User: The target is a bacterial MmcQ/YjbR family DNA-binding protein: MNINDLKNYCLNKKGVYIDFPFDDRTITFKIGSKMFALSDIKTGEEKNLKVNLKCNPELAMDLRNIYEGVIPGWHMNKKHWNSVFLNSDIPINEIFKMIDHSYELVFKSLKKSEKAKIEV
The starting binder is a nanobody: QVQLQESGGGLVQPGGSLRLSCAASGTISEDNLLGWYRQAPGKERELVASIADFPLINYAESVEGRFTISRDNVKNTLYLQMNSLKPEDTAMYYCRDIWKISWGQGTQVTVSS

A model of the two together, with the target as the first chain:
Amino acid sequence: MNINDLKNYCLNKKGVYIDFPFDDRTITFKIGSKMFALSDIKTGEEKNLKVNLKCNPELAMDLRNIYEGVIPGWHMNKKHWNSVFLNSDIPINEIFKMIDHSYELVFKSLKKSEKAKIEV
Amino acid sequence: QVQLQESGGGLVQPGGSLRLSCAASGTISEDNLLGWYRQAPGKERELVASIADFPLINYAESVEGRFTISRDNVKNTLYLQMNSLKPEDTAMYYCRDIWKISWGQGTQVTVSS
Repeated sequence: MNINDLKNYCLNKKGVYIDFPFDDRTITFKIGSKMFALSDIKTGEEKNLKVNLKCNPELAMDLRNIYEGVIPGWHMNKKHWNSVFLNSDIPINEIFKMIDHSYELVFKSLKKSEKAKIEV
Repeated sequence: QVQLQESGGGLVQPGGSLRLSCAASGTISEDNLLGWYRQAPGKERELVASIADFPLINYAESVEGRFTISRDNVKNTLYLQMNSLKPEDTAMYYCRDIWKISWGQGTQVTVSS
């Protein structure tokens, strides 16, 4: 799985847009005013490509125990965020579920007005 | 979706063995991340074993070497073989797709002399 695969999957969700709030190497995927995915895209480092995703705290601990490629979120709240390595022991369908889960958590946390704009 | 129902619990002496079964109402596939959880009285529910695609199997430290998770896709059944049982293994045991929210009724395992 490469950065374009990540982009395509995330951008195919309702209301998703890209932002570079920190530098030109840190891509964020956002809905409304909140991010649900963050990736540090360094040239030539696809084997270490990872995405930070929001996760239910209990499920986050389970996923970290199941998969070597799931660790506590780097530079994020470690209770609510995982770092997920895209080219690791994780089956691709599980990575998609992790992305979906993060999207759903962040969507639920949006203001009613923000939700309404996305559902249109 | 697939509903899972636990069975095979009971009373057993320390050092004994039990085999738990988890019957699926539909087809379970290699795409399902399945697990056994347990909850002892007054404790939080914990994941004790999981099985995913292409023999990705994980065990909690407390049960590793004693418990074996497996599945039979022909019978649509998940199993937990529990050997060398200890009193601290006493709990209600649940099977589940890790990504699903709902829990079944579970099956009670009691390890007591």
Where do they meet?

Model: The site is mostly helical, including target Leu59, Asp62, Leu63, Ile66, Glu94, Lys97, Met98 and His101, with Tyr67 and Pro91 in loops. Nanobody numbering is sequential. All structures and outcomes here are computed predictions, untested by experiment.

User: Edits go into the binder's best version so far, the baseline. What do L33D in CDR1 and S50G in CDR2 do?

Model: Predicted binding is much weaker, with no reliable pose. Leu33 originally rests against target Ile66, Tyr67 and Glu94, and Ser50 against Ile66. Aspartate may be ill-suited beside nonpolar groups and another acid, though glycine could share the blame.

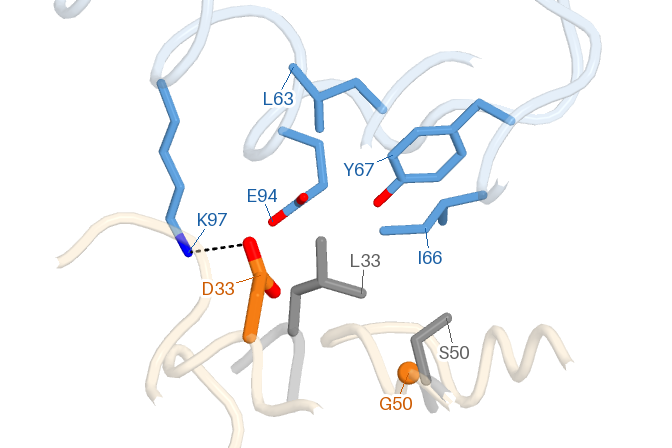
L33D and S50G near target Ile66, Tyr67 and Glu94, with old side chains gray, new ones orange and target residues blue. Throughout, dashed lines are the polar contacts of just the one model drawn; the description keeps to bonds found in a majority of the models.

User: What about D31E in CDR1 with S50A?

Model: Predicted binding hardly changes. Position 31 keeps its backbone hydrogen bond to target Lys97 but loses one to Asn93, and binder Trp99 loses packing against Glu94. Ala50 still meets Ile66, suggesting serine's hydroxyl is dispensable.

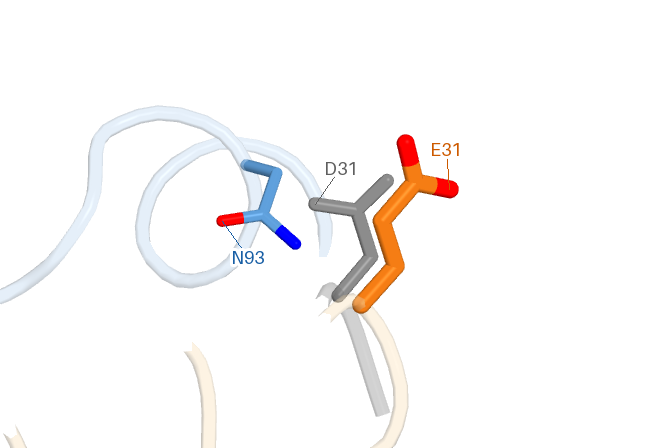
D31E beside target Asn93.

User: And W99F in CDR3?

Model: It is expected to reduce affinity, and the pose becomes uncertain. Trp99 lies against target Leu59, Leu63, Glu94, Lys97, Met98 and His101, and hydrogen-bonds to Glu94. Phenylalanine is smaller and lacks the ring NH, so probably cannot do both jobs.

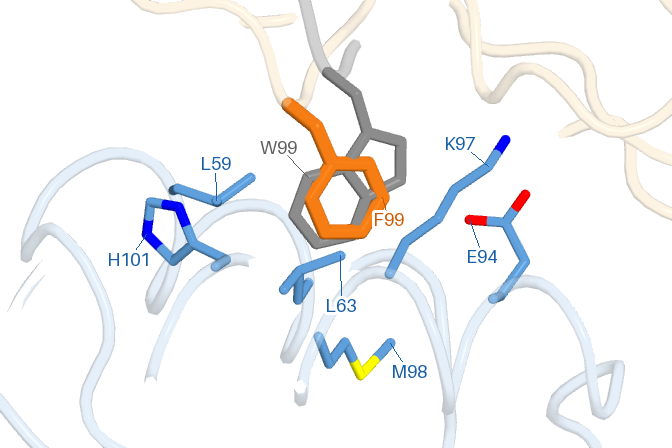
W99F among target Leu59, Leu63, Glu94 and Met98.

User: How do A52T in CDR2 and I98P in CDR3 fare?

Model: They are predicted to impair binding, leaving no dependable pose. Ala52 only grazes target Tyr67, and Ile98 grazes Leu59 and Ile66, so these contacts explain little.

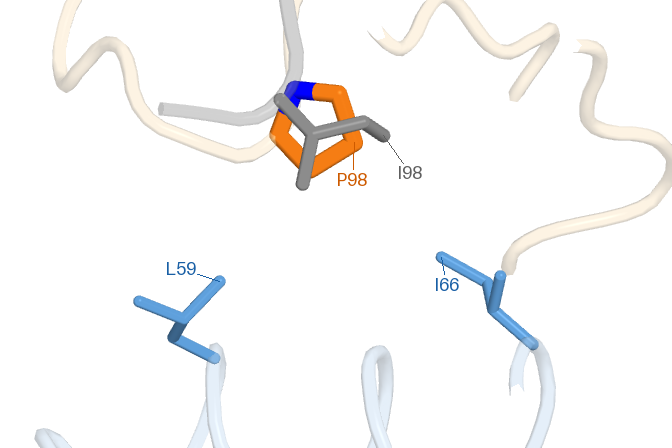
I98P near target Leu59 and Ile66.

User: What if I98P comes with D31V?

Model: Predicted affinity stays about level. Pro98 keeps isoleucine's light contacts, while Val31 has no stable ones. Binder Leu47 loses packing on target Asp62, and Asn58 on Ile66. Proline's tolerance here casts suspicion on the bulkier Thr52 in the previous variant.

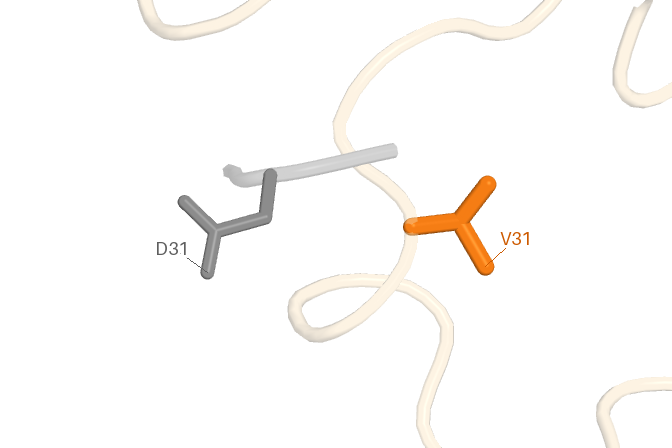
D31V, with the old binder laid onto the new pose and no target residue close enough to draw.

User: And L33G with L56K in CDR2?

Model: Predicted binding is weaker, and placement is uncertain. Glycine removes Leu33's side chain, while lysine puts a charge where Leu56 meets target Pro91. Either could cost nonpolar contact.

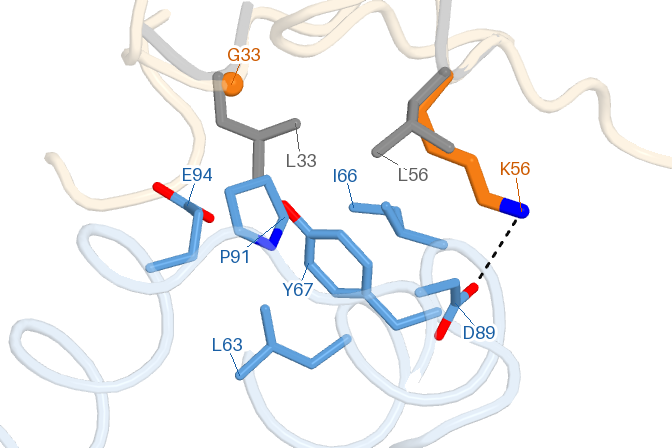
L33G and L56K near target Ile66, Tyr67, Pro91 and Glu94.

User: What happens with D31N and S50K?

Model: The pair is expected to reduce affinity sharply, with no trustworthy pose. Position 31 has tolerated other side chains, so the likelier cause is a long, charged lysine crowding target Ile66.

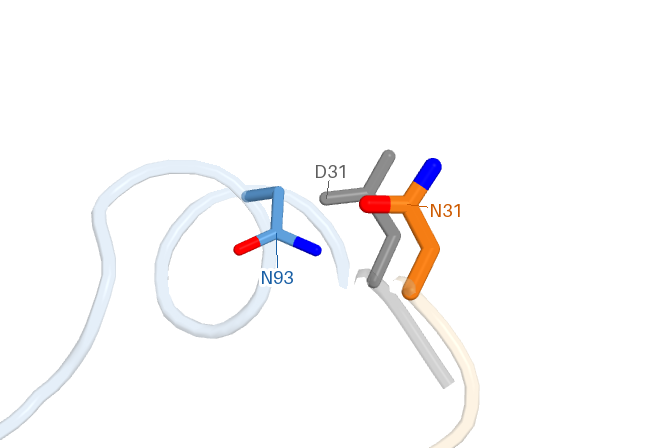
D31N beside target Asn93.

User: How about A52G and D53S in CDR2?

Model: These are predicted to improve binding, and become the baseline. Gly52 gives up alanine's light touch on target Tyr67, while Ser53 brushes Pro91, where aspartate had no stable contact. Binder Leu56 gains packing on Ile66, and Asp31 loses its bond to Asn93. Less bulk and charge may let the loop settle, but neither edit is isolated.

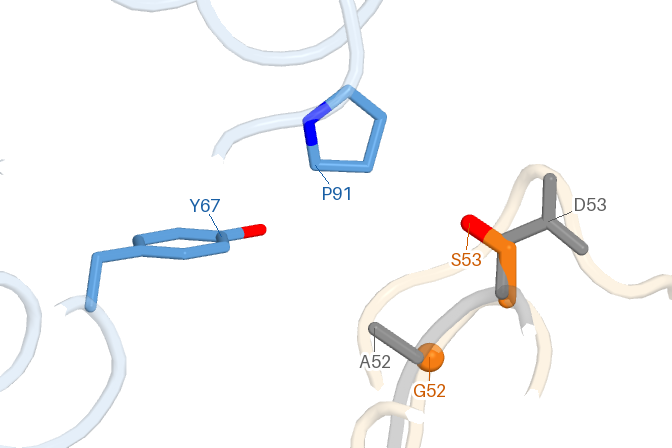
A52G and D53S near target Tyr67 and Pro91.

User: What do L33N and N58Q in CDR2 give?

Model: Much weaker predicted binding, without a credible pose. In this baseline, Leu33 meets target Tyr67 and Glu94, and Asn58 meets Ile66. Polar asparagine may replace leucine poorly, though the longer Gln58 could contribute.

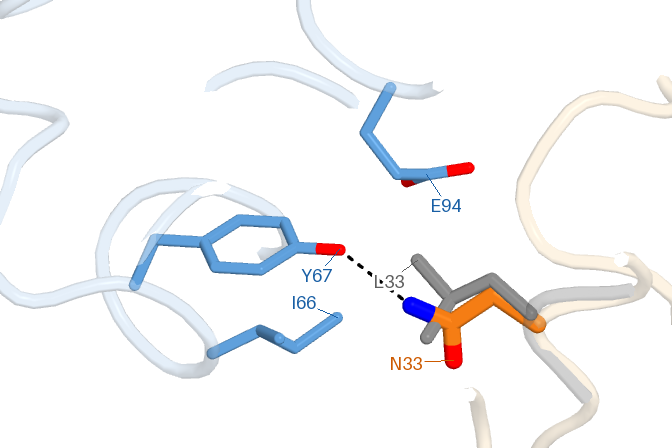
L33N near target Ile66, Tyr67 and Glu94.

User: And L33I with L56Q?

Model: They are predicted to impair binding. Ile33 only skims target Ile66, Tyr67 and Glu94, while Gln56 keeps Tyr67 but loses Ile66. Leucine's shape may matter at 33 as well as its hydrophobicity, though both edits loosen contacts.

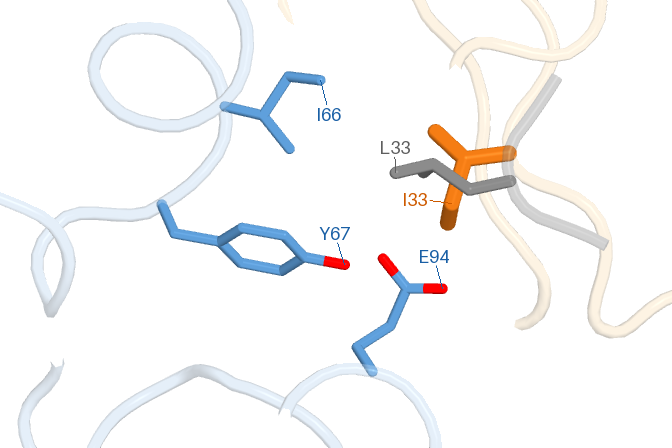
L33I near target Ile66, Tyr67 and Glu94.

User: What does S53T do alone?

Model: Expected affinity is essentially unchanged. Threonine brushes target Pro91 as serine does, so its extra methyl apparently adds little.

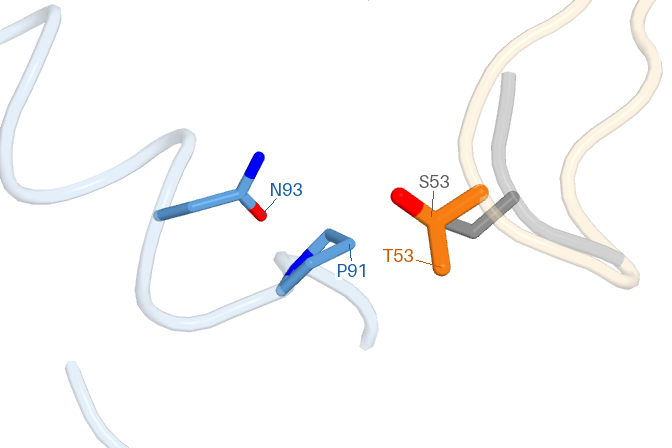
S53T near target Pro91 and Asn93.

User: How do S50R and N58P fare?

Model: Predicted binding is far weaker, and no pose is convincing. Both original residues lie against target Ile66. Arginine may be too large there, and proline could distort the backbone.

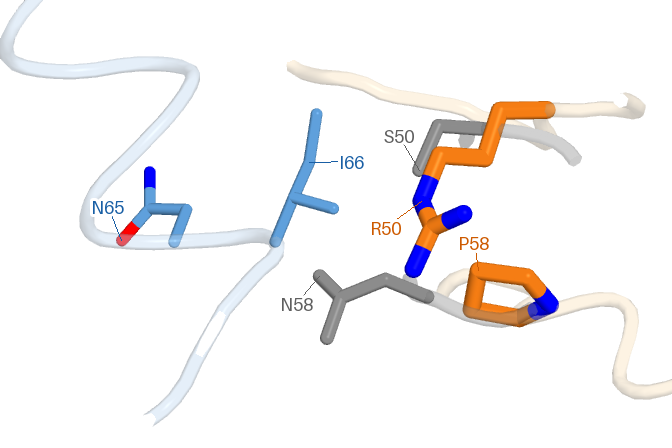
S50R and N58P near target Asn65 and Ile66.

User: What about D31N with W99M?

Model: This variant is expected to reduce affinity. Met99 retains most of tryptophan's partners but loses both packing and hydrogen bonding with target Glu94, and binder Leu33 loses Glu94 too. Asn31 trades the Lys97 bond for contact with Pro91. The losses suggest that nonpolar bulk alone is insufficient at 99.

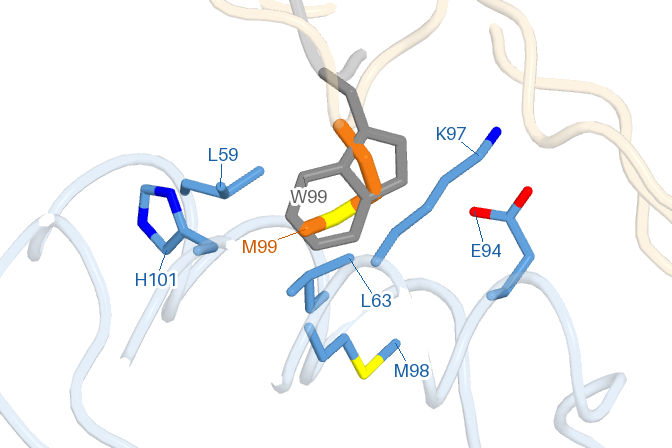
W99M among target Leu59, Leu63, Glu94 and Met98.

User: And S50F with W99V?

Model: They are predicted to impair binding severely, with no reliable placement. Phenylalanine probably crowds target Ile66, while valine is likely too short to span tryptophan's patch.

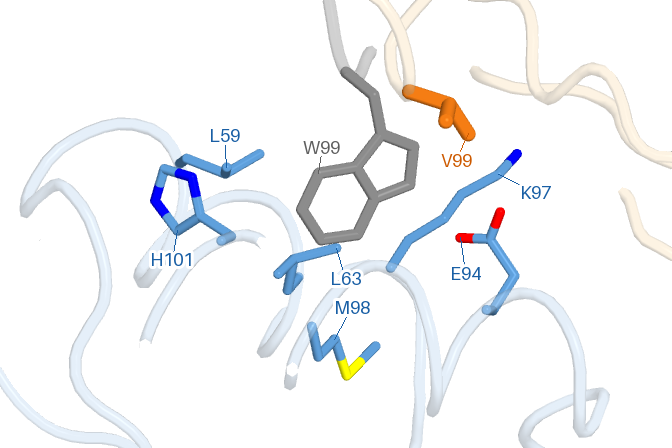
W99V near target Leu59, Leu63, Glu94 and Met98, with the variant laid onto the earlier design's pose.

User: What comes of D31N with N58K?

Model: Predicted binding is stronger, and both edits join the baseline. Asn31 keeps the backbone bond to target Lys97, and Lys58 meets Ile66 as asparagine does, so contacts don't explain the gain. A more positive binder might suit a site containing Asp62 and Glu94.

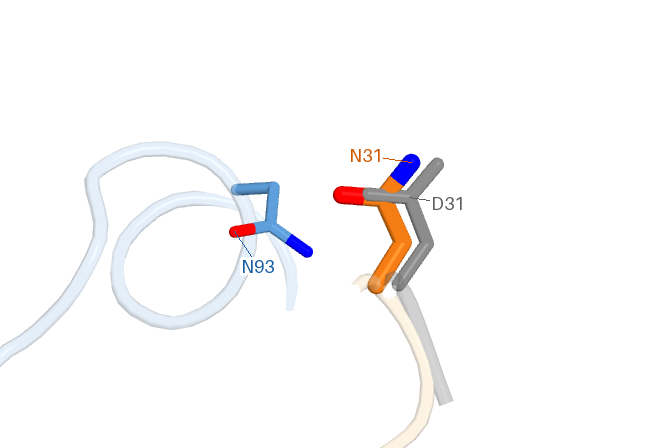
D31N beside target Asn93.

User: How about S53M and L56S?

Model: Predicted binding is about the same, so the baseline stands. Met53 sits more fully against target Pro91, while Ser56 loses Ile66 and only grazes Tyr67. The gain and loss may cancel.

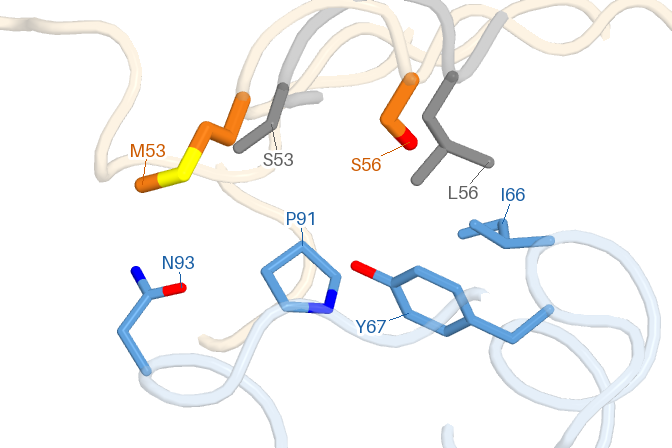
S53M and L56S near target Ile66, Tyr67 and Pro91.

User: And I98V?

Model: It is expected to enhance affinity and is carried forward. Valine, one carbon smaller, still lies against target Ile66, while binder Leu56 loses that contact. The fit may be easier, but the contacts offer no clear explanation.

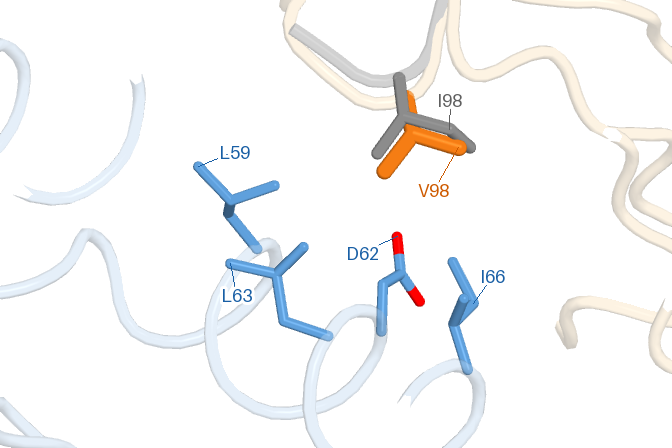
I98V near target Leu59, Asp62, Leu63 and Ile66.

User: Which design is best overall?

Model: The one carrying D31N, A52G, D53S, N58K and I98V: QVQLQESGGGLVQPGGSLRLSCAASGTISENNLLGWYRQAPGKERELVASIGSFPLIKYAESVEGRFTISRDNVKNTLYLQMNSLKPEDTAMYYCRDVWKISWGQGTQVTVSS
Its predicted binding is much stronger than the starting design's, with a confidently modelled interface.

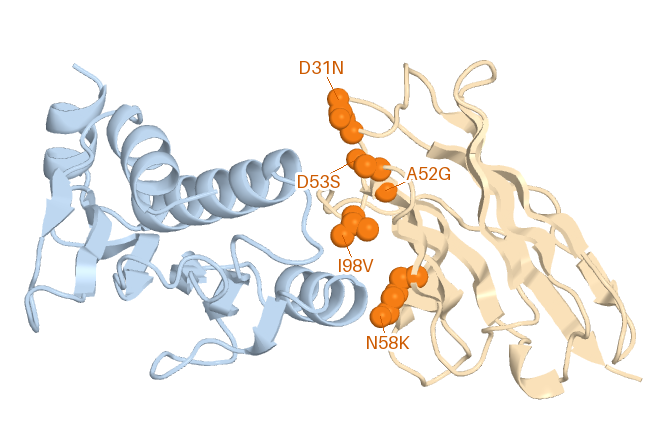
The final complex, with the target pale blue, the binder pale orange and side chains that differ from the start as orange spheres.

User: What does this target want from a binder?

Model: The predictions favor tryptophan at binder position 99, covering the target patch around Leu59, Leu63 and Met98 and hydrogen-bonding to Glu94. They favor leucine at 33, against Ile66, Tyr67 and Glu94, and a small serine or alanine at 50. Binder Leu47 and Val98 also surround Ile66, and Leu56 meets Tyr67. Target Asp62 takes a hydrogen bond from Tyr37 and a salt bridge from Arg96, both unedited.

Positions 31 and 53 accept varied side chains, while Gly52 with Ser53, and Asn31 with Lys58, are favored as pairs. The predictions argue against shrinking Trp99, replacing Leu33, or putting bulky or charged residues at 50, though the evidence at 33 and 50 comes entirely from paired edits.